A binder for this site on proteasome assembly chaperone 3, from Hymenoptera, has to cover hydrophobic side chains on a set of β-strands while also accommodating the charged groups and loop backbone around them. The binder here is a nanobody. All structures and binding effects below are computed estimates, which only experiments could confirm.

Target sequence: MPKSTYNCGILVNGNHTDIVLKIYSNRLFLIVTQFEKLGSLVTVNRGSPINQFDSDIYTAQTIFGNDSEKIHAAARYIAESIKIDRPLLISIALKDYELLTVKKIVAAIKKVKEN

Starting nanobody: EVQLLESGGGEVQPGGSLRLSCAASGFNFDDLILSWYRQAPGKQREWVSTILFFGRSNYAESVKGRFTISRDNAKNTLYLQMSSLRAEDTAVYYCATLDLADEGSPLGGADYWGQGTLVTVKP

Structure prediction before any mutation:
């Protein structure tokens, strides 16, 4: 059982977007989809520091689906922006992965957690 | 104890159909990401299909339009309906799952595996 579940439906650039966030003790499960199918399933972890000049490093790995850098960049951006405190598992299916689109999605995720 | 148990494999002619089942016990089924994989003799195991709790799914290109993944949450059972079967679909089919609630689960796709069920499509 998840500890918490949040969801919403919003319009992003005129496209209906479903967002579901499930918080488990060991991971976050996030669904962000503008389609009726799974899309890509990607993990994002906050990496260990490589040296003493560290900023947070986020590593993305595709489990299923399209393994493109733009999807990885979107997943890492989301993870960083919502300040994940545990591994993120994200099911993501967007019509475009432009930064402005992803920023609107981050804003929606932050708002859904406030409820 | 947790268990995944496949059934429904067998021999079939080309163009035929089979339905595979996977019974899951010892899990909270709603927390499972459920998948089918297959392994042909001498080949690496390959992903076939995955389904989430609310029915969102995806398929390997080689099976799109011929295979349908589904789940019956009341019976804790995962299904794979296979149609238009071809000789290259001959393989041992495995049910696999990632349990989102399992704190010891590694992040890498599938934590638990069934024993497999053999599907043979005659030449």
């Amino acid at each position: 059982m998840p500890k918490s579940t949040y969801n919403c439906g919003i319009l992003v650039n005129g496209n209906h977007t479903d967002i579901v966030l499930k918080i488990y003790s060991n991971r976050l499960f996030l669904i962000v989809t503008q389609f009726e199918k799974l899309g890509s399933l990607v993990t994002v972890n906050r990496g260990s520091p490589i040296n003493q000049f560290d900023s947070d490093i986020y590593t993305a790995q595709t489990i299923f689906g399209n393994d493109s850098e733009k999807i990885h960049a979107a997943a890492r951006y989301i993870a960083e922006s919502i300040k994940i405190d545990r591994p993120l598992l994200i099911s993501i299916a967007l019509k475009d992965y432009e930064l402005l689109t992803v920023k609107k999605i981050v804003a929606a995720i932050k708002k859904v957690k406030e409820n | 104890e947790v268990q995944l148990l496949e059934s429904g494999g067998g021999e079939v002619q080309p163009g035929g159909s089979l339905r595979l089942s996977c019974a899951a016990s010892g899990f909270n089924f709603d927390d499972l990401i459920l998948s089918w994989y297959r392994q042909a003799p001498g080949k690496q195991r390959e992903w076939v299909s995955t389904i989430l709790f609310f029915g969102r799914s995806n398929y390997a290109e080689s099976v799109k339009g011929r295979f349908t993944i589904s789940r019956d949450n009341a019976k804790n059972t995962l299904y794979l309906q296979m149609s238009s079967l071809r000789a290259e679909d001959t393989a041992v089919y495995y049910c696999a799952t990632l349990d989102l609630a399992d704190e010891g689960s590694p992040l890498g796709g599938a934590d638990y595996w069934g024993q497999g069920t053999l599907v043979t499509v005659k030449p």

Residues are numbered sequentially along each chain, without an antibody numbering scheme. Every edit is in the nanobody, and each mutant is compared with the parent sequence, meaning the best design so far.

The first mutant has arginine in place of Ser105, a CDR3 residue that grazes target Arg27. Predicted binding is essentially unchanged, and serine stays. Arg105 makes a hydrogen bond to Arg27 through backbone, a gain perhaps offset by bringing like charges together.

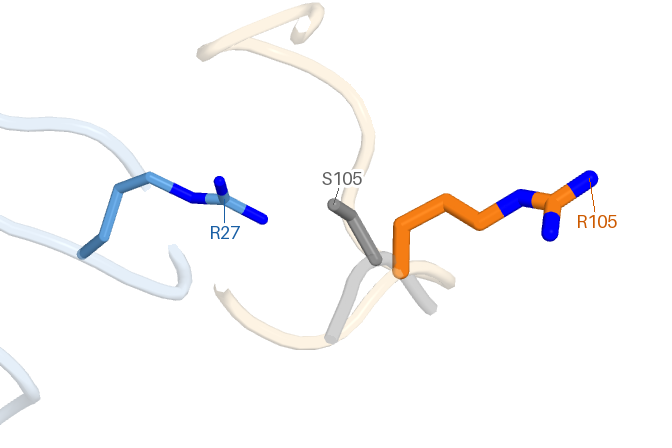
Arginine in place of Ser105 beside target Arg27, with the old side chain gray, the new one orange and target residues blue. Throughout, dashed lines are the polar contacts of just the one model drawn; the text counts only contacts that most of the models share.

Isoleucine goes in place of Leu98, which sits in CDR3 in light contact with target Arg27 and Leu89. Predicted binding is improved, and Ile98 joins the parent sequence. It keeps those contacts and also brushes target Leu41 and Ile63, while nanobody Ile33 settles against Leu41. Branching closer to the backbone seems to fit this hydrophobic patch better.

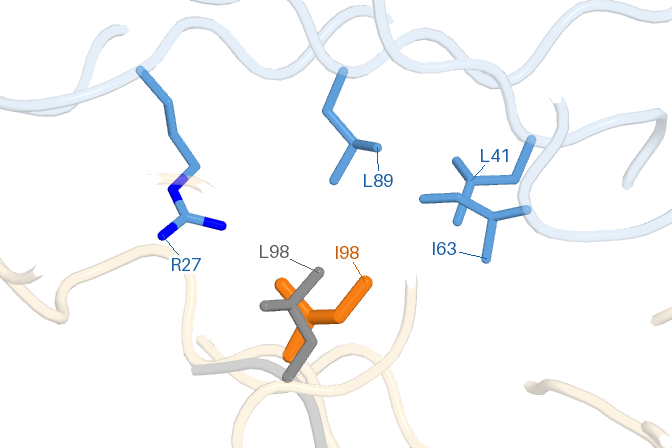
Isoleucine in place of Leu98, with target Arg27, Leu41, Ile63 and Leu89.

Next comes tryptophan in place of Leu52, a CDR2 residue resting against target Phe29, Ile31 and Leu38. This mutant is predicted to bind far worse and is set aside. No reliable bound structure emerges, but the indole ring is probably too large for the space that leucine occupies.

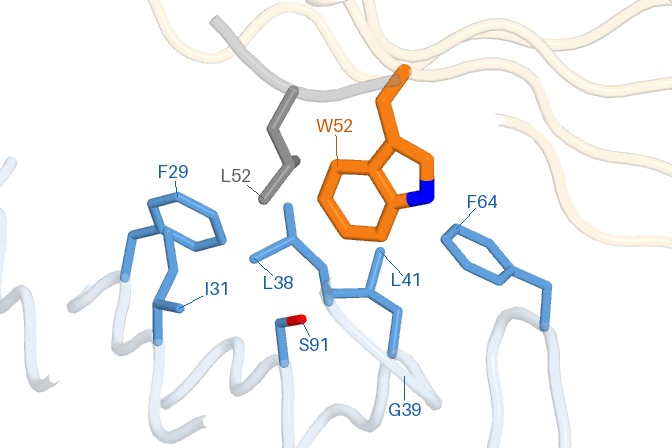
Tryptophan in place of Leu52, among target residues including Phe29, Ile31 and Leu38.

Phenylalanine in place of Leu100 alters a CDR3 side chain that lies against target Tyr24 and Phe29. Predicted binding is sharply reduced, so leucine remains. The complex is too uncertain to supply new contacts. A rigid, flat ring may be unable to fit against these aromatics as leucine does.

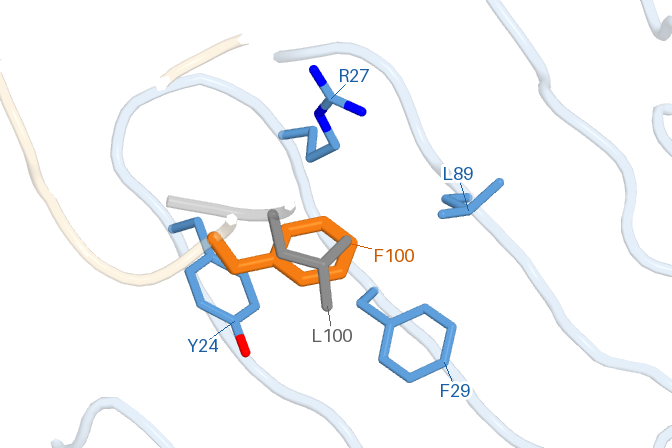
Phenylalanine in place of Leu100, with target Tyr24, Arg27, Phe29 and Leu89.

One mutant combines tyrosine in place of Asp31, isoleucine in place of Thr50 and lysine in place of Glu103. In CDR1, Asp31 hydrogen-bonds to target Tyr24 and the Met1 backbone. Thr50 in CDR2 meets target Leu38 and Phe64, and Glu103 in CDR3 skims target Ser25 and Asn26. The combination is predicted to bind much worse and is dropped. Its placement on the target is unresolved. Losing the aspartate's hydrogen bonds is a plausible cost, though the edits cannot be separated.

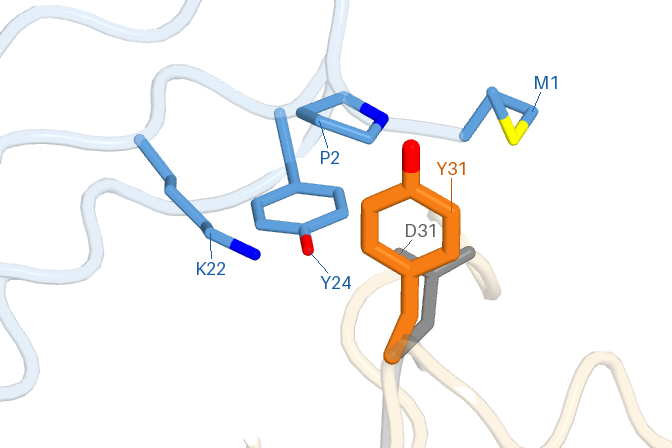
Tyrosine in place of Asp31, overlaid on the parent's pose near target Met1, Pro2, Lys22 and Tyr24.

With isoleucine in place of Asn58, the edit falls on a CDR2 residue lying against target Leu38. Predicted binding is greatly reduced, and asparagine is retained. There is no dependable model of the complex. Despite the hydrophobic neighbor, the position may need an amide, which in the starting design hydrogen-bonds to the backbone of target Gly39.

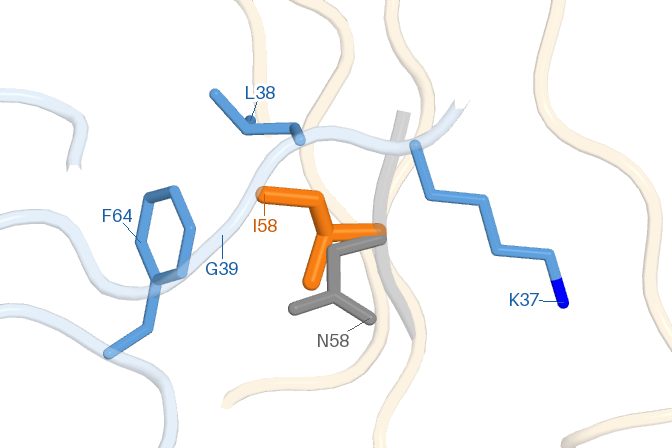
Isoleucine in place of Asn58, overlaid on the parent's pose near target Lys37, Leu38, Gly39 and Phe64.

Leucine in place of Ala101 enlarges a CDR3 residue that touches target Tyr24. The mutant is predicted to bind worse and is not kept. Leu101 reaches target Met1 as well as Tyr24, and nanobody Phe53 gains contact with target Phe29, while nanobody Arg56 leaves target Thr33. These contacts do not readily explain the decline.

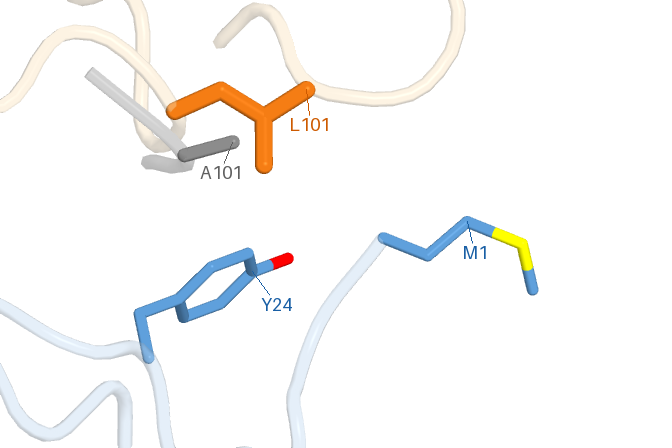
Leucine in place of Ala101, with target Met1 and Tyr24.

Farther along CDR3, phenylalanine goes in place of Ala110, which has no lasting contact with the target. Predicted binding is improved, and the edit is carried forward. The ring lies against target Ile63 and Phe64. Covering this hydrophobic pair apparently outweighs the contacts lost between nanobody Ile33 and target Leu41, and between nanobody Arg56 and target Thr33.

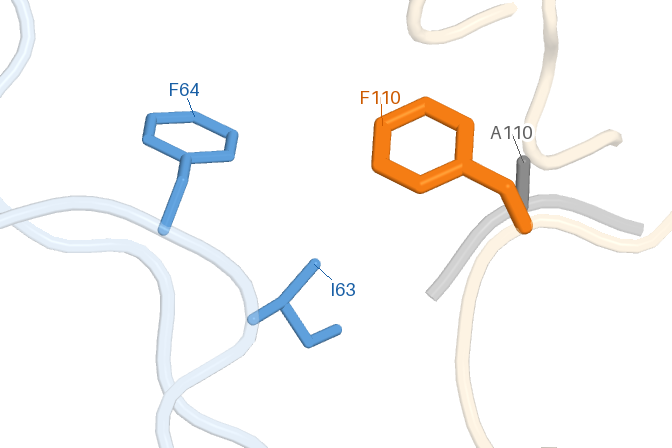
Phenylalanine in place of Ala110, with target Ile63 and Phe64.

Tyrosine in place of Leu100 comes together with serine in place of Ala101 and valine in place of Phe110. In the parent sequence, Leu100 contacts target Tyr24 and Phe29, Ala101 shares Tyr24, and Phe110 covers target Ile63 and Phe64. Predicted binding is much reduced, and none of the edits is kept. No bound arrangement can be trusted. The result echoes phenylalanine at position 100, although removing the ring at 110 could also contribute.

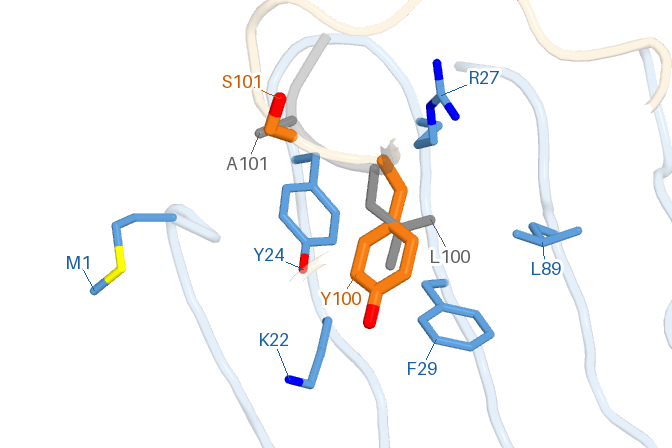
Tyrosine in place of Leu100 and serine in place of Ala101, near target residues including Tyr24, Arg27 and Phe29.

Another mutant carries tyrosine in place of Ser57 and glutamine in place of both Asp99 and Ser105. Ser57 in CDR2 forms a backbone-to-backbone hydrogen bond with target Leu38. In CDR3, Asp99 just reaches target Arg27, and Ser105 hydrogen-bonds to it. This mutant is predicted to bind far worse, so the parent sequence stands. Tyr57 preserves the backbone bond and Gln99 the light contact, but Gln105 leaves the target. Nanobody Glu103 and Leu107 also lose their packing against target Ser25 and Arg27, respectively. Removing a hydrogen bond and a negative charge near Arg27 may loosen CDR3.

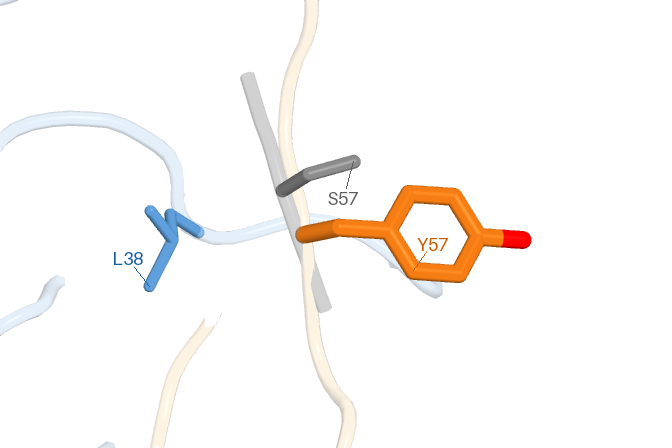
Tyrosine in place of Ser57, with target Leu38.

Leucine in place of Phe110 changes only the side chain covering target Ile63 and Phe64. Predicted binding is reduced, and phenylalanine stays. Leu110 makes no persistent contact, which suggests that this position needs the ring's reach as well as its hydrophobicity.

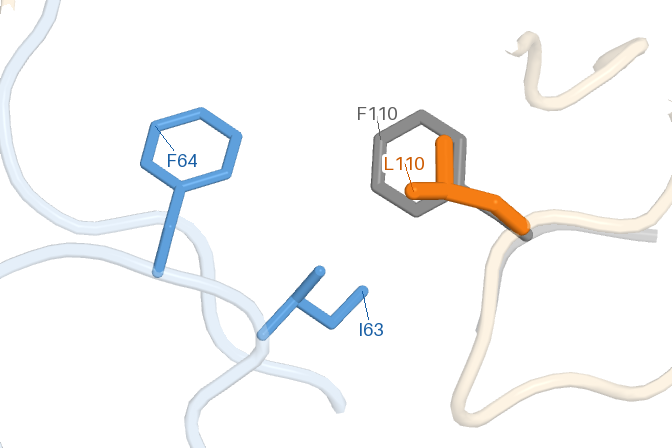
Leucine in place of Phe110, with target Ile63 and Phe64.

Asparagine goes in place of Gly104, a CDR3 residue without a stable target contact. The mutant is predicted to bind better and becomes the parent sequence. Asn104 only brushes target Asn26, which hardly accounts for the gain. Replacing a flexible glycine may help the loop hold its bound shape.

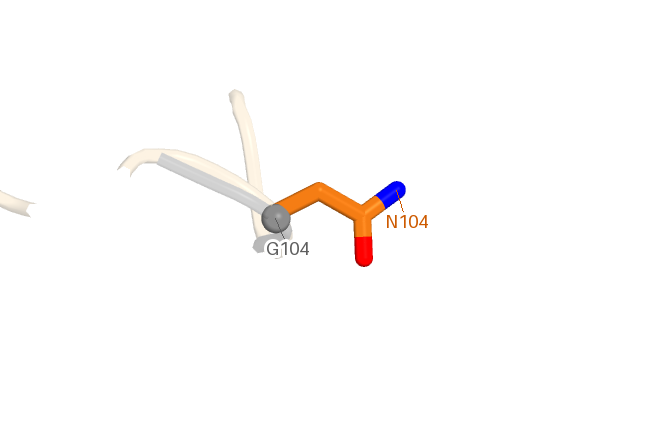
Asparagine in place of Gly104, with no target residue close enough to be drawn.

Methionine in place of Phe54 is combined with tyrosine in place of Leu107 and valine in place of Phe110. Phe54 in CDR2 rests on target Val20 and Ile31, Leu107 in CDR3 on target Arg27 and Pro87, and Phe110 on target Ile63 and Phe64. Predicted binding is reduced, and the set is discarded. Met54 keeps only Ile31, and Val110 loses contact. Tyr107 retains its neighbors and adds a hydrogen bond to target Asn26, while nanobody Glu103 loses its backbone bond there. Nanobody Asp111 gains a salt bridge to target Arg27. The new polar contacts apparently do not repay the lost hydrophobic packing.

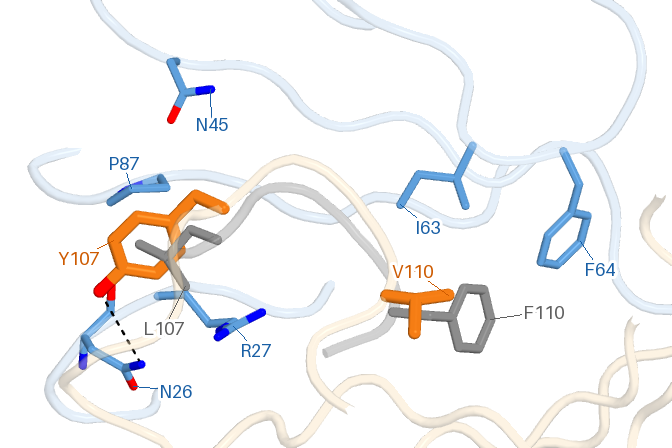
Tyrosine in place of Leu107 and valine in place of Phe110, near target residues including Asn26, Arg27, Ile63, Phe64 and Pro87.

Valine in place of Leu52 is paired with glycine in place of both Phe54 and Ala101. Leu52 touches target Phe29, Ile31 and Leu38, Phe54 touches target Val20 and Ile31, and Ala101 touches target Tyr24. Predicted binding is improved, and all three edits enter the parent sequence. Val52 contacts only Leu38, Gly54 has no consistent partner, and Gly101 scarcely reaches Tyr24. The thinner contacts do not explain the gain. Smaller residues might let the loops settle with less strain, but no single edit can take the credit.

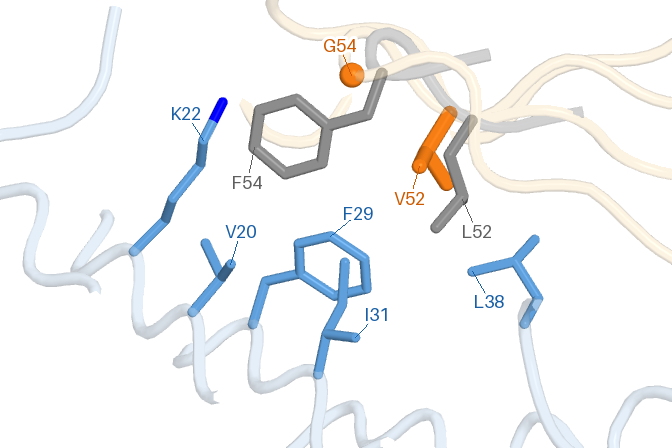
Valine in place of Leu52 and glycine in place of Phe54, with target Val20, Lys22, Phe29, Ile31 and Leu38.

Proline in place of Asp99 alters a CDR3 residue in marginal contact with target Arg27. Predicted binding is severely reduced, so aspartate remains. The bound structure is uncertain. Proline may distort the loop, and both replacements tried here remove a negative charge near the arginine.

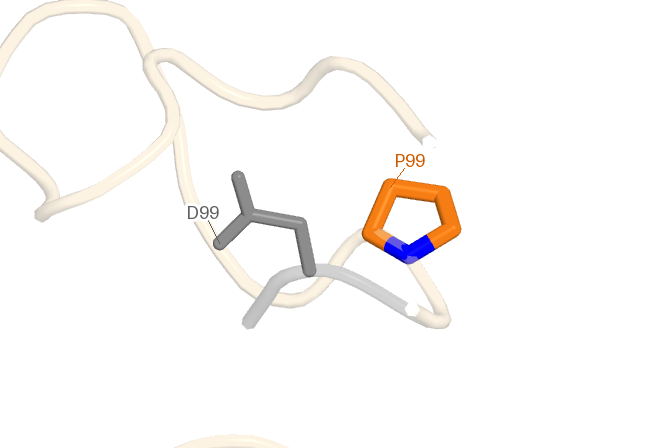
Proline in place of Asp99, with no target residue near enough to be shown.

Leucine in place of both Val52 and Asn58 accompanies tyrosine in place of Leu107. Val52 and Asn58 lie against target Leu38, with Asn58 also hydrogen-bonding to its backbone, and Leu107 meets target Arg27 and Pro87. The mutant is predicted to bind far worse and is not adopted. It cannot be placed on the target with confidence. Suspicion falls mainly on position 58, where isoleucine alone has a similar effect, whereas Leu52 and Tyr107 each occur in designs with a defined interface.

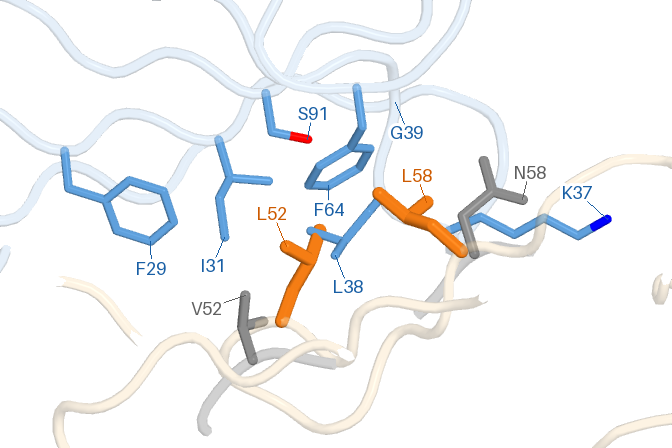
Leucine in place of both Asn58 and Val52, overlaid on the parent's pose near target residues including Phe29, Ile31, Leu38 and Gly39.

The best design of the series differs from the start by Val52, Gly54, Ile98, Gly101, Asn104 and Phe110. It is predicted to bind far better than the starting nanobody, and its interface is modelled with confidence.

Final nanobody: EVQLLESGGGEVQPGGSLRLSCAASGFNFDDLILSWYRQAPGKQREWVSTIVFGGRSNYAESVKGRFTISRDNAKNTLYLQMSSLRAEDTAVYYCATIDLGDENSPLGGFDYWGQGTLVTVKP

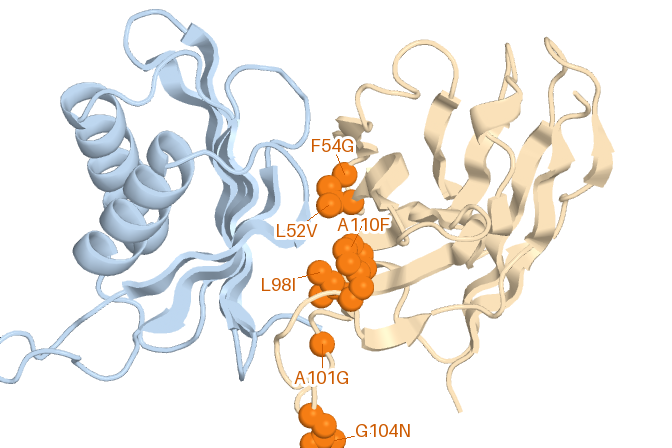
The final complex, with the target pale blue, the nanobody pale orange and the side chains that differ from the start as orange spheres.

Against this target, the predictions favor hydrophobic side chains sized to each spot. On the nanobody, that means leucine at 100 against target Tyr24 and Phe29, isoleucine at 98 beside target Leu89, and phenylalanine at 110 over target Ile63 and Phe64. Nanobody Ile33, Trp47, Thr50 and Val52 complete the cover of target Phe29, Leu38 and Phe64, and Leu107 lies on target Arg27 and Pro87. Small residues at 52, 54 and 101 are favored as a group, as is asparagine over glycine at 104.

Around this core, the predictions favor keeping polar partners. Nanobody Asp31 bonds to target Met1 and Tyr24, Arg56 pairs with target Asp18, and Ser57 and Asn58 hold the backbone of target Leu38. In CDR3, Asp102 and Glu103 engage target Asn26, and Ser105 bonds to target Arg27, with Asp99 nearby. The changes predicted to weaken binding, and so to be avoided, include tryptophan at 52, an aromatic ring at 100, a hydrophobic residue at 58, proline at 99, leucine at 101 and a smaller aliphatic side chain at 110.